The target was an HxlR family transcriptional regulator from Flavobacteriaceae, and the sequence used may represent one domain of it.

Target sequence: MSLIGTKWKPLILFHLLEGGLRSGVLQKKILGISNKMFTQTVRELEKDGLITRTVFPVVPPKVEYRLSPRGKSLEAILRSLDKWGLEDCKK

The starting design was an 81-residue helical minibinder: SKKKEKRVLKNGVKAFRRGMNIALNNGFTREEFELIQGIMILIFAKRIKKFSKKVRKKLLKEFKKHAQEIFDETIKKKEAQ

The predicted pose of the binder on its target:
Amino acid sequence: MSLIGTKWKPLILFHLLEGGLRSGVLQKKILGISNKMFTQTVRELEKDGLITRTVFPVVPPKVEYRLSPRGKSLEAILRSLDKWGLEDCKK
Amino acid sequence: SKKKEKRVLKNGVKAFRRGMNIALNNGFTREEFELIQGIMILIFAKRIKKFSKKVRKKLLKEFKKHAQEIFDETIKKKEAQ
């Protein structure tokens, strides 16, 4: 899969590394993404088992996205690599 | 400076290669490799923000080229297993 075809998935996962975000907040962090593309991408990530969607029982309904346990395993690897790269750059 | 530019690129490529090897050793799917590649490009892009726009464009292009070469090598190893 080319980088062009997976542009939005990495961006969504990247922003969820810091914790769960409300749907509207998450979408606003990704400049240029349409409502249709955002909805499609989070559904794909949910189907992939990398994020979870929580609907809070309030009016109007509030939706939050968060990394799943599988998604957090990717985070752990990426944080380990990021720390190592930063330490090399300090030298 | 050009010395700092070369160092940040070298270190970024080294980190990317290490990440691909870790993913290979942990049995990640091709789709997961693609996600790691994309996220690491974003992390690299963040690390080079201290440089001018022209320098950032050059560095990002060079990083993406090396990352794709490493990605292709790693997938070839995975499929040979």

The site was largely helical and hydrophobic. Target Pro10, Leu11, Leu13 and Phe14 formed one part, and target Leu74, Ile77, Leu78, Leu81 and Trp84 another, with charges supplied by target Lys9 and Arg70. The binder met it with its first two helices and the loop between them.

All structures and binding effects described here were predicted by computation, and none was measured. Each step was compared with the parent sequence, the highest-ranked design up to that point. Residues belong to the binder unless marked as the target's.

## Step 1: Asn26Gln

Asn26Gln ranked better and entered the parent sequence. In the first helix, Asn26 had made no steady contact, whereas glutamine, one methylene longer, just reached target Ile77. The pose also shifted, bringing Ile43 against target Leu78 and Arg47 against target Trp84 while some first-helix contacts lapsed. The gain may have reflected this repositioning as much as the new contact.

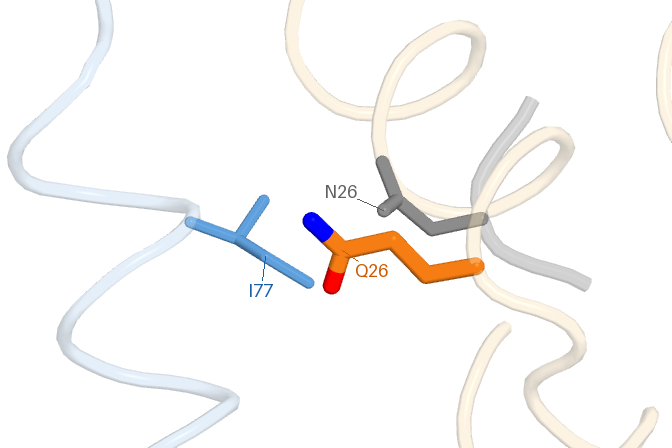
Asn26Gln beside target Ile77, with the old side chain gray, the new one orange and target residues blue. The close-ups each come from a single predicted structure, whose polar contacts are dashed; the discussion ignores those that don't recur across predictions.

## Step 2: Met40Leu

Met40Leu ranked worse and was dropped. Both side chains, projecting from the second helix, lay against target Leu78 and Leu81. Elsewhere, Lys14 gained contact with target Trp84, which Arg47 left for target Leu86. Branched leucine may have fitted the same partners less comfortably than flexible methionine.

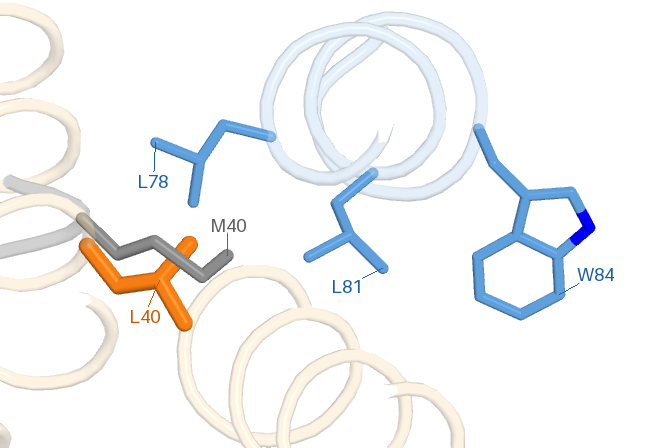
Met40Leu with target Leu78, Leu81 and Trp84.

## Step 3: Leu35Ile + Gly38Met + Leu42Ser

Leu35Ile + Gly38Met + Leu42Ser ranked far worse, leaving the parent sequence unchanged. The variant could not be placed reliably on the target. All three second-helix positions had bordered target Pro10, with Leu42 also covering target Leu11 and Phe14. Crowding at position 38 or lost hydrophobic surface at 42 could have contributed, but the effects were not separated.

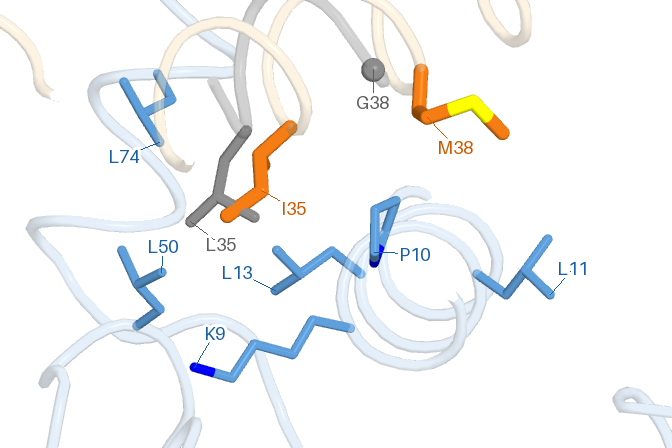
Leu35Ile and Gly38Met near target Lys9, Pro10 and Leu13.

## Step 4: Gly19Leu + Arg47Phe

The pair Gly19Leu + Arg47Phe ranked worse and was not kept. Leu19 extended from the first helix onto target Ile77, Leu78 and Leu81, a surface glycine had hardly reached. Phe47 met target Asp82 and Gly85 in place of arginine's partner, target Trp84. A nonpolar ring beside a carboxylate may have offset any benefit from the added packing.

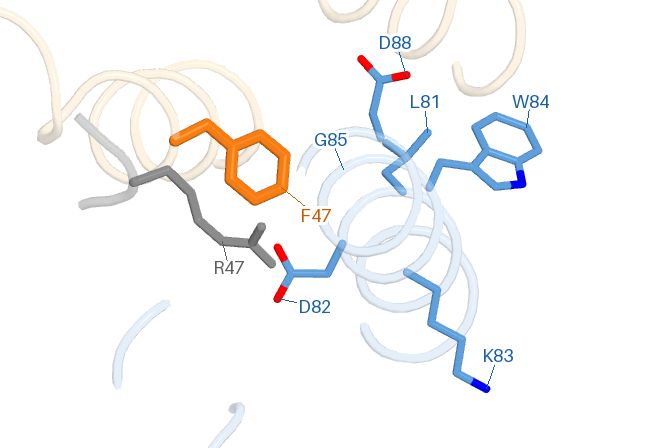
Arg47Phe near target Asp82, Trp84 and Gly85.

## Step 5: Lys4Arg + Leu42Phe + Phe51Tyr

With Lys4Arg + Leu42Phe + Phe51Tyr, the design ranked worse and was set aside. Positions 4 and 51 had no steady target partners before or after. Phe42 retained target Leu11 and Phe14 but lost target Pro10, suggesting that a flat ring followed this patch less closely than leucine.

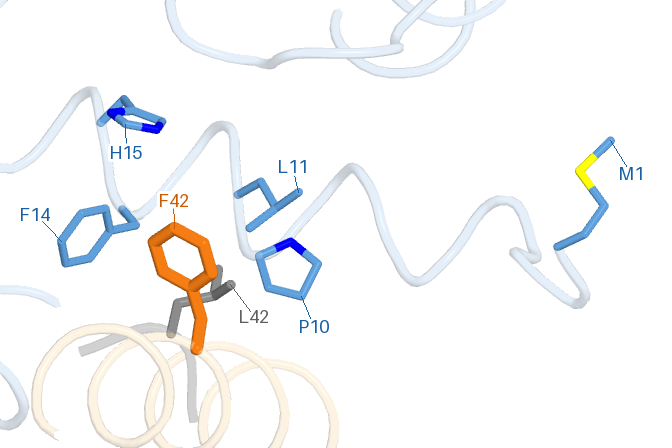
Leu42Phe with target Pro10, Leu11 and Phe14.

## Step 6: Lys14Arg

Lys14Arg ranked about the same, so lysine stayed. Arginine preserved the positive charge on the first helix and grazed target Trp84, where lysine had lacked a steady contact. A guanidinium group can stack on tryptophan, but so light a touch apparently added little.

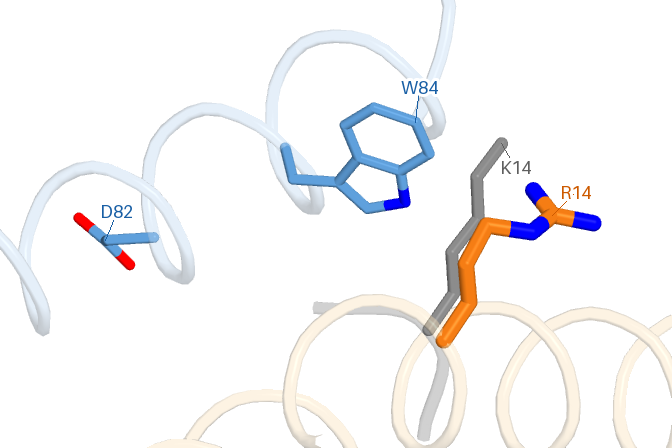
Lys14Arg near target Asp82 and Trp84.

## Step 7: Phe28His + Leu42Ala

Phe28His + Leu42Ala ranked worse and was discarded. In the loop, Phe28 had rested against target Arg70, Leu74 and Ile77, while histidine only skimmed the latter two. Ala42 kept target Phe14 but fell short of target Pro10 and Leu11. Both edits reduced nonpolar contact, so either could have carried the cost.

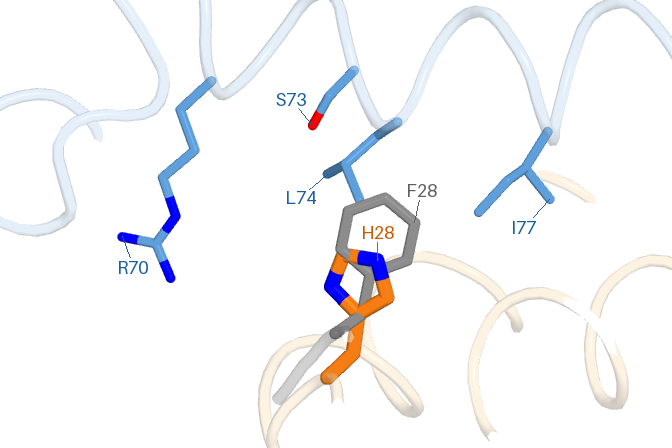
Phe28His with target Arg70, Ser73, Leu74 and Ile77.

## Step 8: Ala23Leu + Lys46Phe

Ala23Leu + Lys46Phe ranked far worse, and neither edit was retained. Ala23 had lightly touched target Ile77, and Lys46 target Phe14 and Glu18. The variant had no dependable pose, so crowding by leucine or the loss of a positive charge near the target's glutamate remained conjecture.

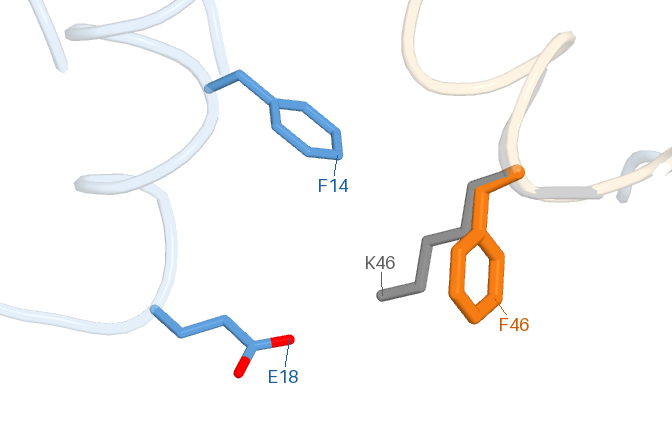
Lys46Phe, laid onto the earlier design's pose, near target Phe14 and Glu18.

## Step 9: Gly19Leu + Phe28Gln + Phe51Leu + Phe63His

The combination Gly19Leu + Phe28Gln + Phe51Leu + Phe63His ranked far worse and was abandoned. Its placement on the target was uncertain. The edits added bulk near target Ile77 and Leu81 and removed the loop's aromatic contact. Phe51 and Phe63 had lacked steady target partners, although replacing them might have disturbed the binder's own fold.

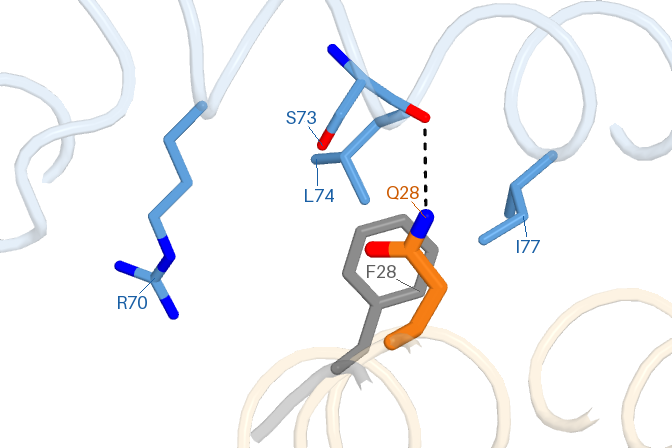
Phe28Gln near target Arg70, Ser73, Leu74 and Ile77.

## Step 10: Gly12Ser + Ile36Leu

Gly12Ser + Ile36Leu ranked better, and both edits were carried forward. Where Gly12 had only brushed target Trp84, serine formed a hydrogen bond with it. In the second helix, Leu36 kept isoleucine's contact with target Leu74 and added target Ile77 and Leu78, while Arg18 regained target Leu81. The new polar bond, the differently branched side chain or both could have helped.

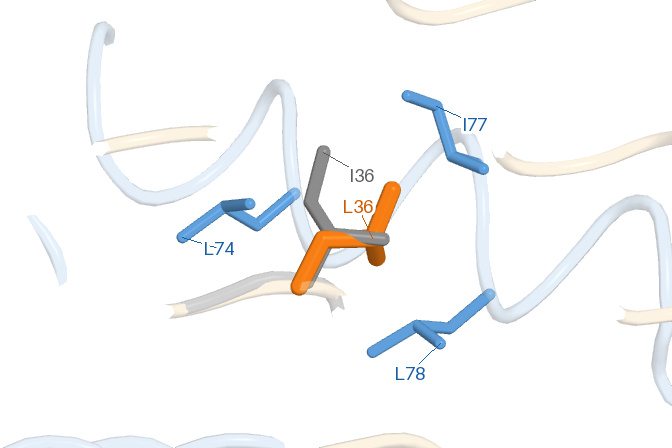
Ile36Leu with target Leu74, Ile77 and Leu78.

## Step 11: Lys4Met + Asn11Tyr + Leu42Met

Lys4Met + Asn11Tyr + Leu42Met ranked far worse than the new parent sequence, which stood. Position 4 still had no steady partner, position 11 exchanged a faint contact with target Trp84 for packing against target Asp88, and Met42 kept leucine's partners. These contacts did not explain so large a decline.

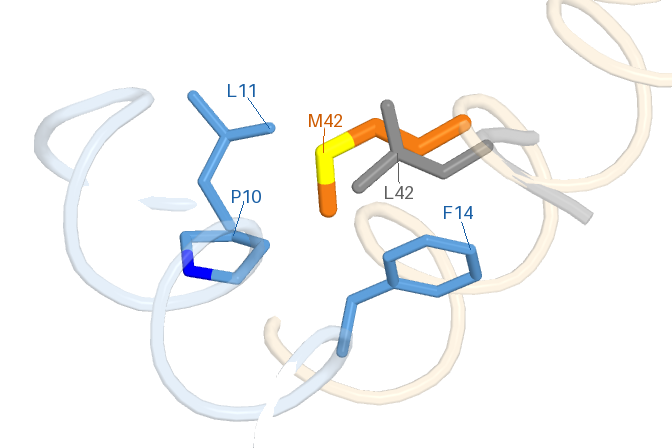
Leu42Met with target Pro10, Leu11 and Phe14.

## Step 12: Ile22Asn + Leu35Ile + Met40Gln

Together, Ile22Asn + Leu35Ile + Met40Gln ranked far worse and were dropped. Asn22 scarcely reached target Ile77, Ile35 lost target Lys9 and Pro10, and Gln40 lost target Leu78 and Trp84. Arg47 also lost its packing and backbone hydrogen bond with target Trp84. Placing polar amides against this hydrophobic surface probably contributed, since burying them costs hydrogen bonds to water.

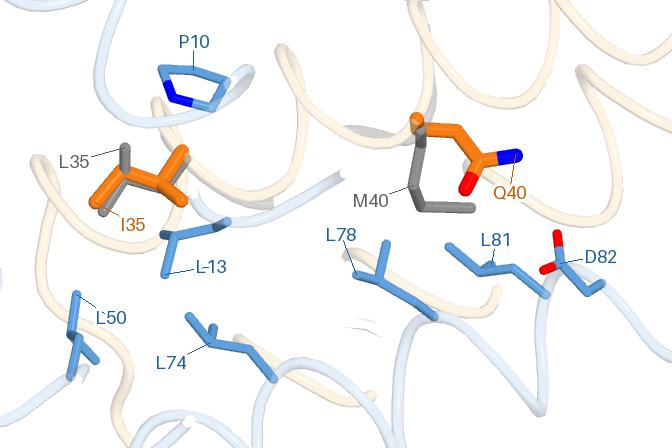
Leu35Ile and Met40Gln near target Pro10, Leu13, Leu78 and Leu81.

## Step 13: Glu31Arg + Ile39Val + Met40Gln + Leu42Phe

Glu31Arg + Ile39Val + Met40Gln + Leu42Phe ranked far worse and went no further. Position 31 traded a salt bridge with target Lys9 for one with target Asp48, formerly a like-charged neighbor. Val39 exchanged target Leu13 for target Phe14, and Phe42 kept leucine's partners. Gln40 and Arg47 suffered the same losses as in step 12, which may have outweighed any electrostatic relief.

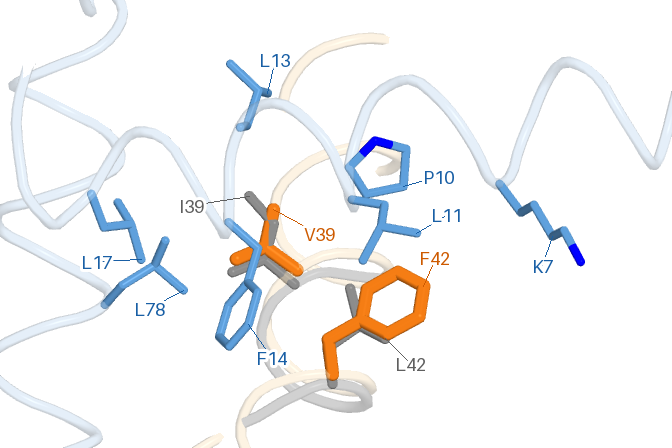
Ile39Val and Leu42Phe near target Pro10, Leu11, Leu13, Phe14 and Leu78.

## Step 14: Ile43Met

Ile43Met ranked worse, so the parent sequence kept isoleucine. From the second helix, Ile43 had spanned target Phe14, Leu78 and Trp84. Methionine held the first two but lost the tryptophan, a plausible source of the decline in this setting.

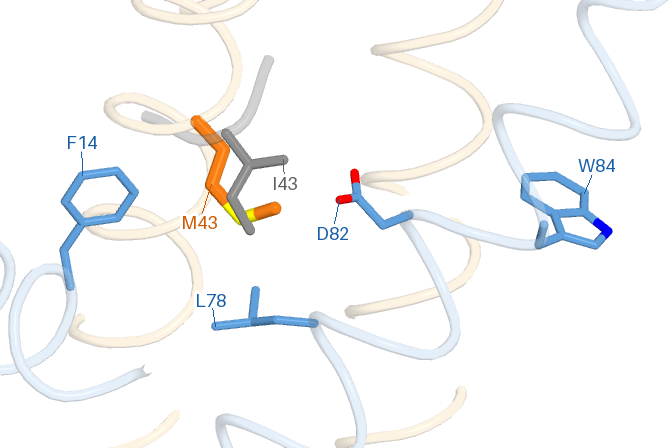
Ile43Met with target Phe14, Leu78, Asp82 and Trp84.

## Step 15: Asn11Glu + Leu42Phe + Ile43Phe

The variant Asn11Glu + Leu42Phe + Ile43Phe ranked far worse and was rejected. Glu11 made no steady contact, Phe42 lost target Pro10, and Phe43 reached target Leu17 instead of target Trp84. Met40 also parted from target Leu78, and Arg47 from target Trp84, as though the adjacent rings had disturbed the seating of the helix.

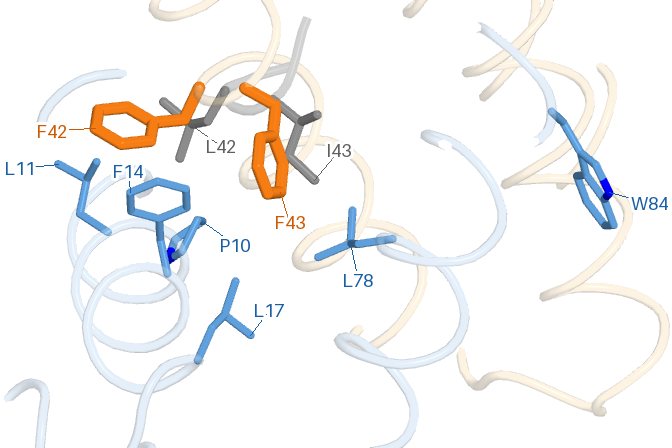
Ile43Phe and Leu42Phe near target Leu11, Phe14, Leu17 and Leu78.

## Step 16: Phe28His + Phe33Ile + Ile43Met

Phe28His + Phe33Ile + Ile43Met ranked better and became the parent sequence. His28 made only glancing contact with target Ser73, Leu74 and Ile77, Met43 again lost target Trp84, and the salt bridge from Glu31 to target Lys9 disappeared. The contacts did not explain the gain. Because Ile43Met alone had ranked worse, its companions evidently mattered. Position 33 had no steady target partner, but might have altered packing within the binder.

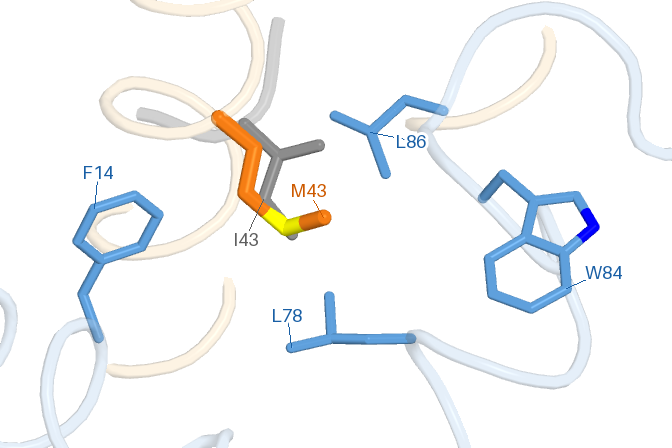
Ile43Met with target Phe14, Leu78, Trp84 and Leu86.

## Step 17: Lys4Glu + Phe16Ala + Leu35His + Thr74Val

With Lys4Glu + Phe16Ala + Leu35His + Thr74Val, the design ranked better, and all four edits were kept. Of these positions, only 35 steadily contacted the target, where histidine retained target Lys9 and Leu13 but released target Pro10. The pose shifted: His28 hydrogen-bonded to target Ser73, Gln26 settled against target Ile77 and Arg18 against target Trp84, while Leu36 lost target Ile77 and Met40 lost target Leu81. The benefit may have come from this rearrangement, with no single edit isolated.

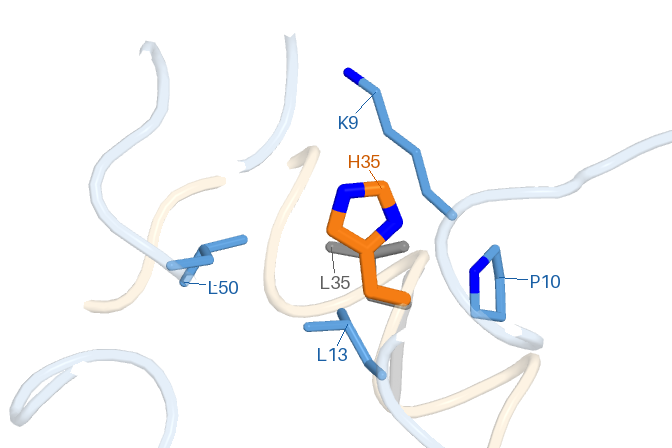
Leu35His with target Lys9, Pro10, Leu13 and Leu50.

## Step 18: Met40Glu + Leu42Phe

Met40Glu + Leu42Phe ranked worse and was not adopted. Met40 had lain against target Leu78, whereas glutamate only grazed target Leu78 and Leu81, which offered no partner for its charge. Phe42 kept target Leu11 and Phe14 but lost target Leu3 and Ile4, both reached by leucine in this pose. Either loss could have mattered.

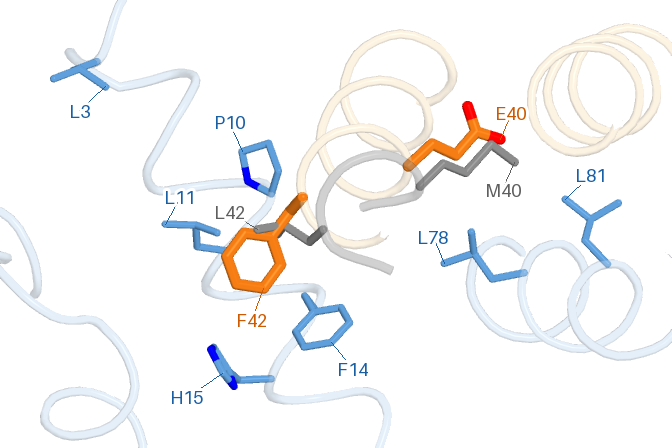
Leu42Phe and Met40Glu near target Leu3, Leu11, Phe14, Leu78 and Leu81.

## The final design and the target's preferences

The design from step 17 was the best overall, combining the edits of steps 1, 10, 16 and 17. It ranked far better than the start, and its interface was predicted with confidence.

Final sequence: SKKEEKRVLKNSVKAARRGMNIALNQGHTREEIEHLQGIMILMFAKRIKKFSKKVRKKLLKEFKKHAQEIFDEVIKKKEAQ

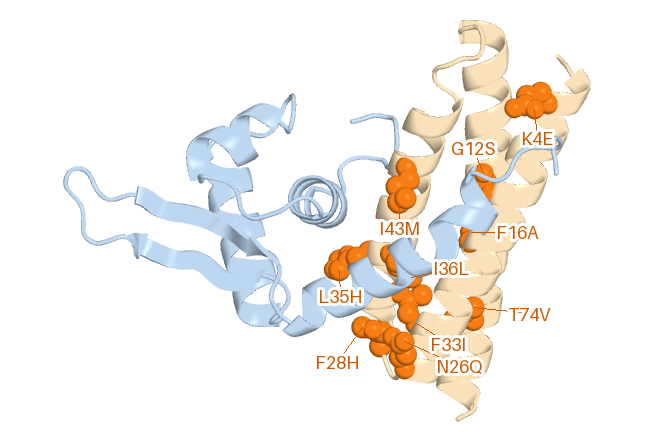
The final complex, with the target pale blue, the binder pale orange and side chains that differ from the start as orange spheres.

The predictions favored an aliphatic face on the second helix. Leu36, Ile39, Met40 and Met43 gathered around target Leu78, with Ile39 and Met43 also meeting target Phe14, and Leu42 covered target Leu3, Ile4, Leu11 and Phe14. From the first helix, the nonpolar parts of Lys14, Ala15 and Arg18 suited target Trp84, as those of Ile22 and Gln26 suited target Ile77.

Around this core, the predictions favored matched polar groups: His28 with target Ser73, Glu32 and Glu34 with target Arg70 and Lys7 respectively, and Arg47 and Lys64 with the target backbone. Histidine at 28 or 35 and methionine at 43 were favored only within particular combinations.

The predictions argued against bulk at 19, 23 and 38 and against smaller, aromatic or unbranched replacements for Leu42, although these were always tested alongside other edits. At position 40 they favored a flexible, nonpolar side chain: every variant with glutamine or glutamate there ranked worse, as did the lone change from methionine to leucine.